Interviewer: The target is a flavodoxin-like domain-containing protein from Puniceicoccales: MNNSVRPLDIIFGTVTGNAQALAERFSDQCDQLNIPCTLTAAEDWAMESFGVTGRNTVLIFSTWGDGEPPDDAIEFCETLYDQKLPVSHLHYAVVALGDSAYDDFCGCGRRLDDALSNAGATRIMDRVELDVDFDDGFDAWMESFFELRSLQQLSTVTTNQVG

The starting nanobody, numbered sequentially along its chain, is: QVQLVETGGGLVQPGGSLRLSCTASGYTSDDIELNWVRQAPGKGLEWLSGIIVATNKTYYVDSVKGRFTISRDNAKNTLYLQMNSLQPDDTAVYFCARMPTRPSPGSKPYWGQGTQVTVSS

Designer: All structures and binding effects here are inferred by computation, not observed.

Interviewer: The first candidate combines L34G in the binder's CDR1 with R102K in CDR3. What happens?

Designer: The pair is predicted to weaken binding greatly, so the starting design remains the current lead. L34 has no stable target contact and R102 only grazes target L39, yet with both replaced, no reliable binding pose emerges. Glycine may destabilize the nanobody's fold, but the two effects cannot be separated.

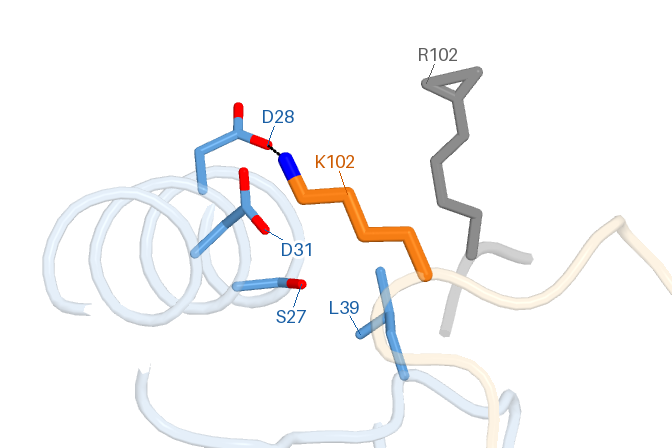
R102K is shown with target S27, D28, D31 and L39, with the old side chain gray, the new one orange and target residues blue. Dashes in these pictures mark polar contacts in a single prediction; the description keeps to bonds found in a majority of the models.

Interviewer: What about E33L in CDR1 with K57H in CDR2?

Designer: That candidate is less likely to bind, by the model, and is dropped. Leucine still rests against target T38 but gives up glutamate's salt bridge to target R55, while histidine preserves lysine's hydrogen bond to target N34. Losing the bridge with nothing in return may be the cost, though K57H could contribute.

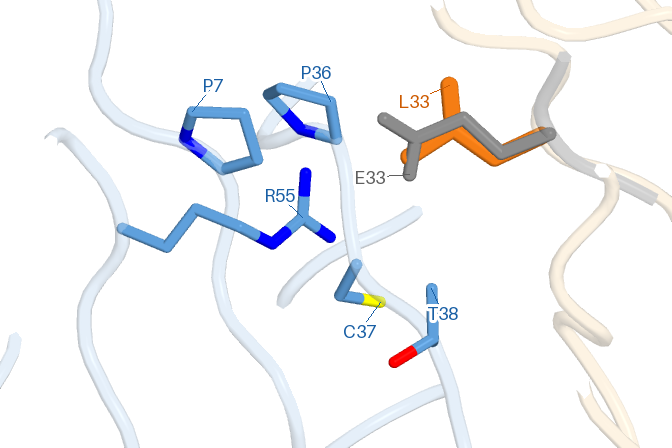
E33L is shown among target P7, P36, T38 and R55.

Interviewer: How do M99F and P103A, both in CDR3, fare?

Designer: Together they are predicted to boost binding greatly, and this becomes the current lead. Phenylalanine keeps methionine's packing against target T38 and W45 and also reaches D9 and S49. Alanine retains proline's contacts with target F12 and L39 but loses E24. Binder E33 also ends up near the similarly charged target D9. The aromatic ring plausibly fills its site better, but neither substitution can take sole credit.

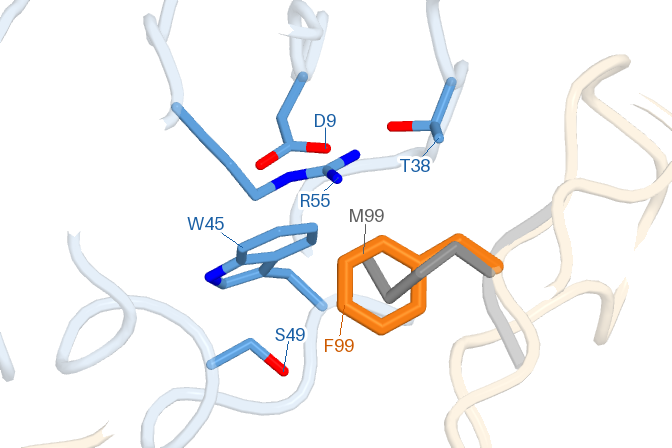
M99F is shown with target D9, T38, W45 and S49.

Interviewer: And N56G, in CDR2?

Designer: It is predicted to diminish binding sharply, so N56 stays. Neither residue makes a lasting contact with the target, so the contacts don't explain this. Glycine might make the loop too flexible.

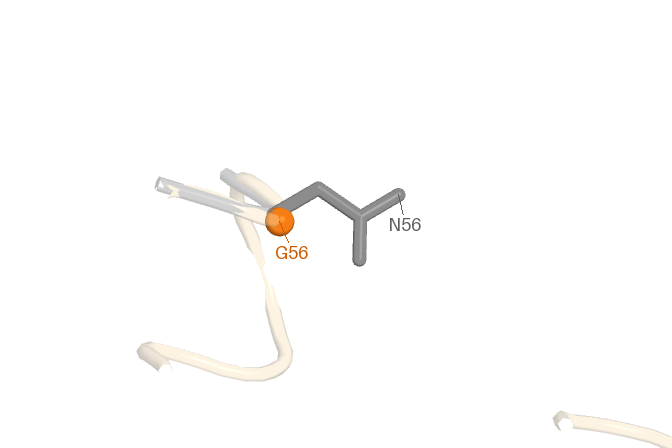
N56G is shown with no target residue close enough to draw.

Interviewer: What does P100L do in CDR3?

Designer: By the model, it makes the nanobody far less likely to bind, and proline is kept. The backbone of P100 hydrogen-bonds to that of target L39, whereas the leucine version cannot be placed on the target with confidence. Proline's ring restricts the backbone and may hold it in the shape this bond requires.

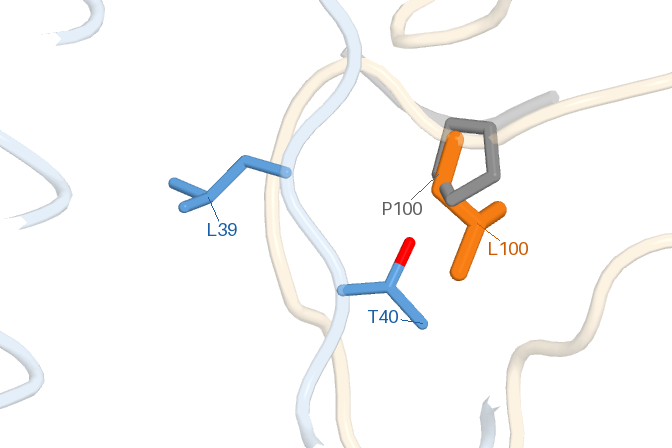
P100L is shown beside target L39 and T40.

Interviewer: And K108R, further along that loop?

Designer: This is predicted to strengthen binding and joins the current lead. Both side chains lie against target D44, and elsewhere binder D62 gains packing against target S4. Arginine's broader charged group might suit the acidic neighbor, but no new salt bridge appears, so the contacts explain little.

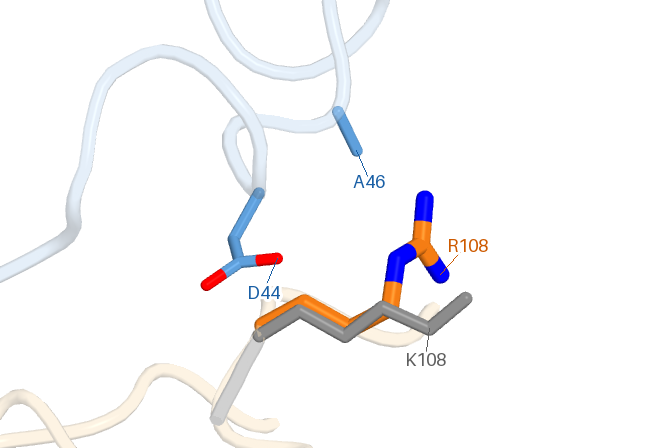
K108R is shown with target D44 and A46.

Interviewer: What comes of I52N in CDR2?

Designer: Predicted binding is essentially unchanged, and I52 stays. Asparagine gives up isoleucine's contact with target P36. Binder D62 also loses its packing against target S4, while binder E33 no longer sits close to target D9. Less packing and less repulsion may offset each other.

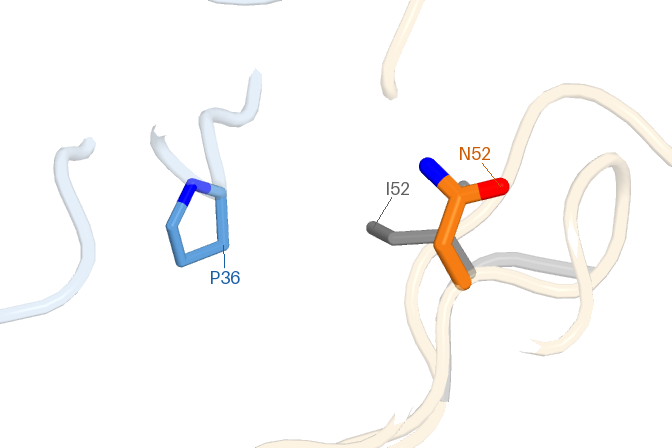
I52N is shown next to target P36.

Interviewer: How about R102H in CDR3?

Designer: Binding is predicted to weaken greatly, so it is rejected. In the current lead, R102 forms salt bridges with target D28 and D31. Histidine, shorter and mostly uncharged, only brushes target L39. Binder F99 also trades its contact with target W45 for one with R55. Both the lost charge pairing and the disturbed packing may matter.

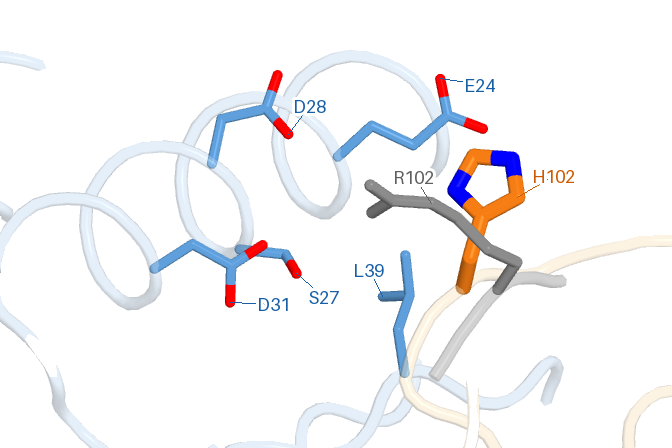
R102H is shown with target E24, D28, D31 and L39.

Interviewer: What happens with F99V, in the same loop?

Designer: The candidate is much less likely to bind, by the model, and F99 remains. Where phenylalanine touches target D9, T38, W45 and S49, valine meets only V52. The pose shifts, with binder E33 leaving target T38 and binder L45 leaving target V52. A small, branched side chain seems unable to span this site.

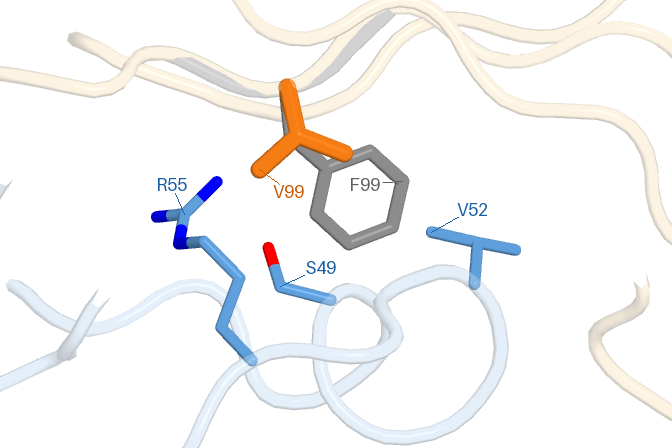
F99V is shown with target S49, V52 and R55, with the old binder laid onto the new pose.

Interviewer: And E33M, back in CDR1?

Designer: It is predicted to boost binding and is carried into the current lead. Methionine loses the salt bridge to target R55, but it removes the like-charge pairing with target D9, keeps T38 and adds packing against P7 and P36. Elsewhere, binder R102 loses its bridge to target D28. A flexible, nonpolar chain appears to suit those target prolines, which leucine does not engage in the earlier paired candidate.

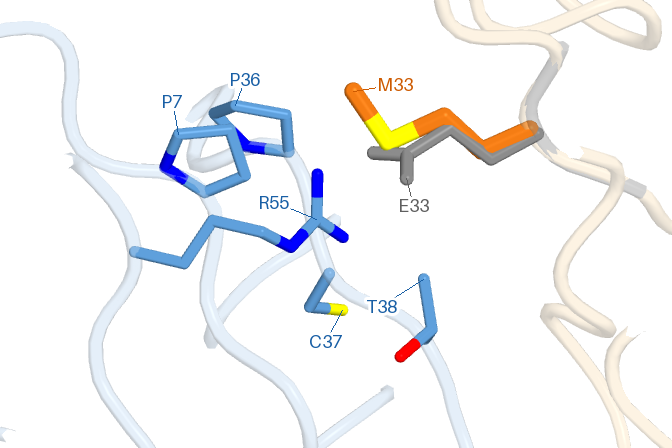
E33M is shown among target P7, P36, T38 and R55.

Interviewer: What about nearby N35L?

Designer: That is predicted to diminish binding, so asparagine stays. N35 hydrogen-bonds to target R55, which leucine hardly reaches, and binder I52 loses contact with target P36. Leucine's side chain cannot accept a hydrogen bond, which probably makes it a poorer neighbor for arginine.

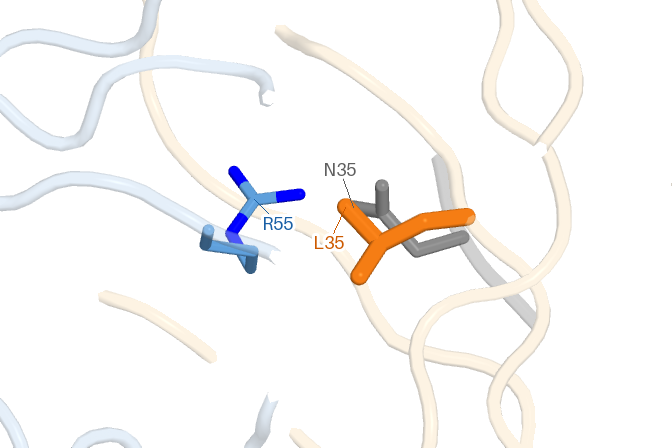
N35L is shown beside target R55.

Interviewer: How does M33Y fare in that loop?

Designer: The model makes it far less likely to bind, and M33 is retained. Methionine fits against target P7, P36 and T38, while tyrosine yields no dependable pose. Its rigid ring may be too bulky for the space, though there are no contacts to confirm that.

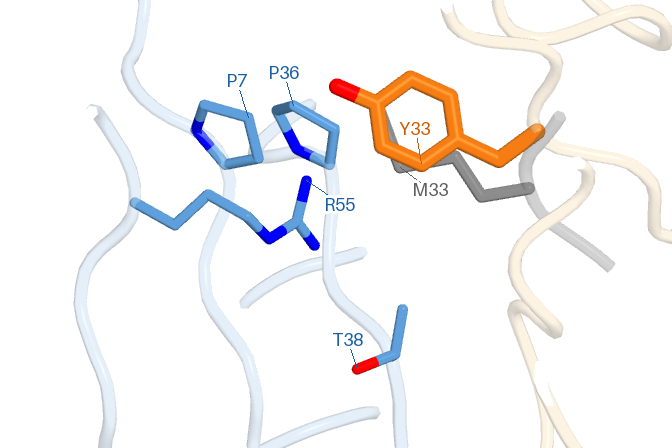
M33Y is shown with target P7, P36, T38 and R55.

Interviewer: And Y59F in CDR2?

Designer: It is about as likely to bind as the current lead, by the model, so Y59 stays. Both rings lie against target V5 and P36, suggesting that the ring does the work and the hydroxyl adds little.

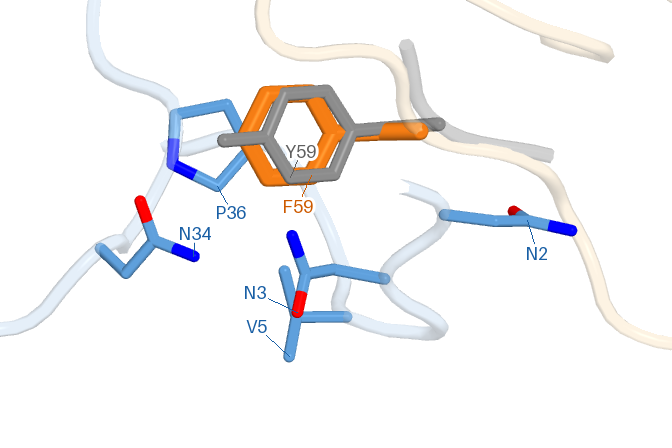
Y59F is shown near target V5, N34 and P36.

Interviewer: What if Y59K is combined with G106Y in CDR3?

Designer: The combination is predicted to weaken binding substantially, and neither is kept. Lysine holds on to target P36 but loses V5. G106 lightly touches target D44, whereas tyrosine there finds no consistent partner, and binder A103 loses target L39. Removing the ring at 59 could be responsible, as could replacing a glycine that lets CDR3 bend.

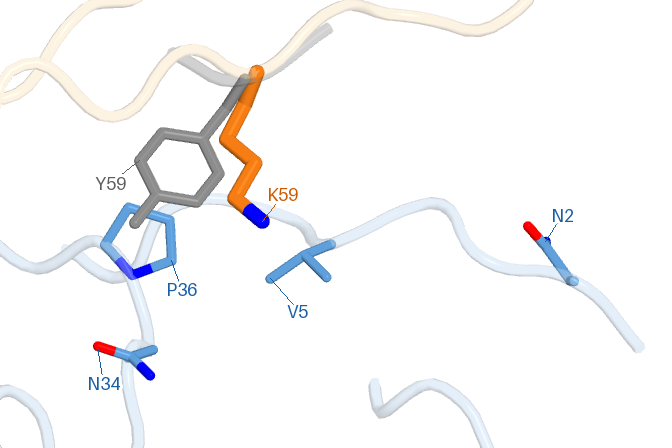
Y59K is shown near target V5, N34 and P36.

Interviewer: What does the reversal R108K do in CDR3?

Designer: It leaves predicted binding about level, so R108 stays. Either residue rests against target D44, and with lysine, binder R102 gains a salt bridge to target D31, which may compensate. Arginine's earlier advantage seems to depend on the surrounding sequence.

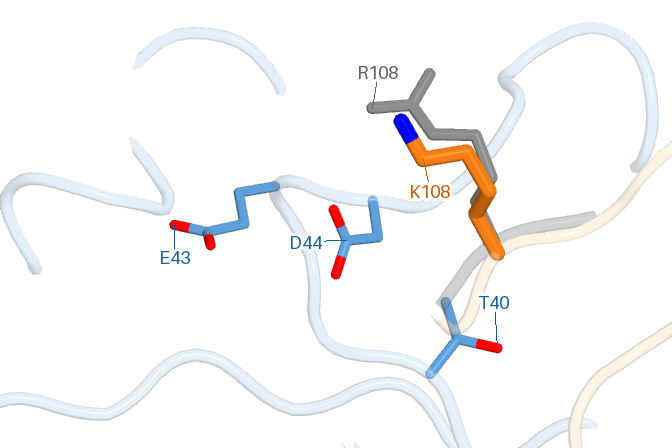
R108K is shown with target T40, E43 and D44.

Interviewer: Which design comes out best overall?

Designer: The one carrying E33M, M99F, P103A and K108R. By the model, it is far more likely to bind than the starting nanobody, and its interface is predicted with confidence.

Its sequence is: QVQLVETGGGLVQPGGSLRLSCTASGYTSDDIMLNWVRQAPGKGLEWLSGIIVATNKTYYVDSVKGRFTISRDNAKNTLYLQMNSLQPDDTAVYFCARFPTRASPGSRPYWGQGTQVTVSS

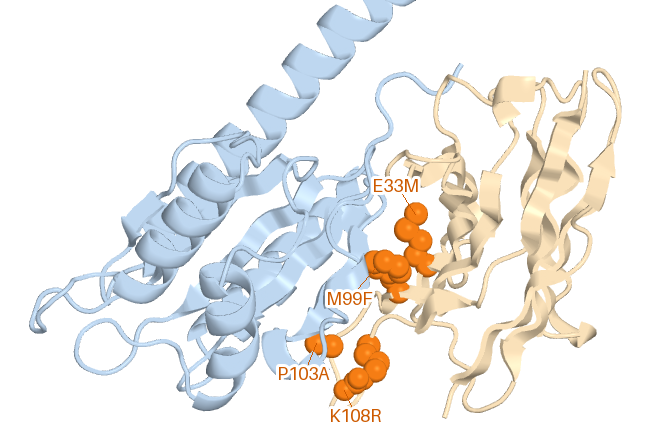
The final complex is shown with the target pale blue, the binder pale orange and the side chains that differ from the start as orange spheres.

Interviewer: So what does this target want from a binder?

Designer: The predictions favor well-fitted nonpolar packing supported by hydrogen bonds. That means a large aromatic residue at binder position 99 against target T38 and W45, a flexible nonpolar chain at 33 against target P7 and P36, and either tyrosine or phenylalanine at 59 over target V5 and P36. They also favor N35 as a polar partner for target R55, and P100 for its backbone bond to target L39.

In CDR3, A103 meets target F12 and L39, and either arginine or lysine at 108 can sit against target D44. The binder's framework residues V37, L45, W47 and W111 cover the target's S49, V52 and T53 patch, although no candidate tests them.

The predictions argue against valine at 99, tyrosine at 33 and leucine at 35 or 100. They also favor keeping N56 and R102, even though neither holds a steady target contact in the final complex, so a lack of contacts does not make a position safe to change.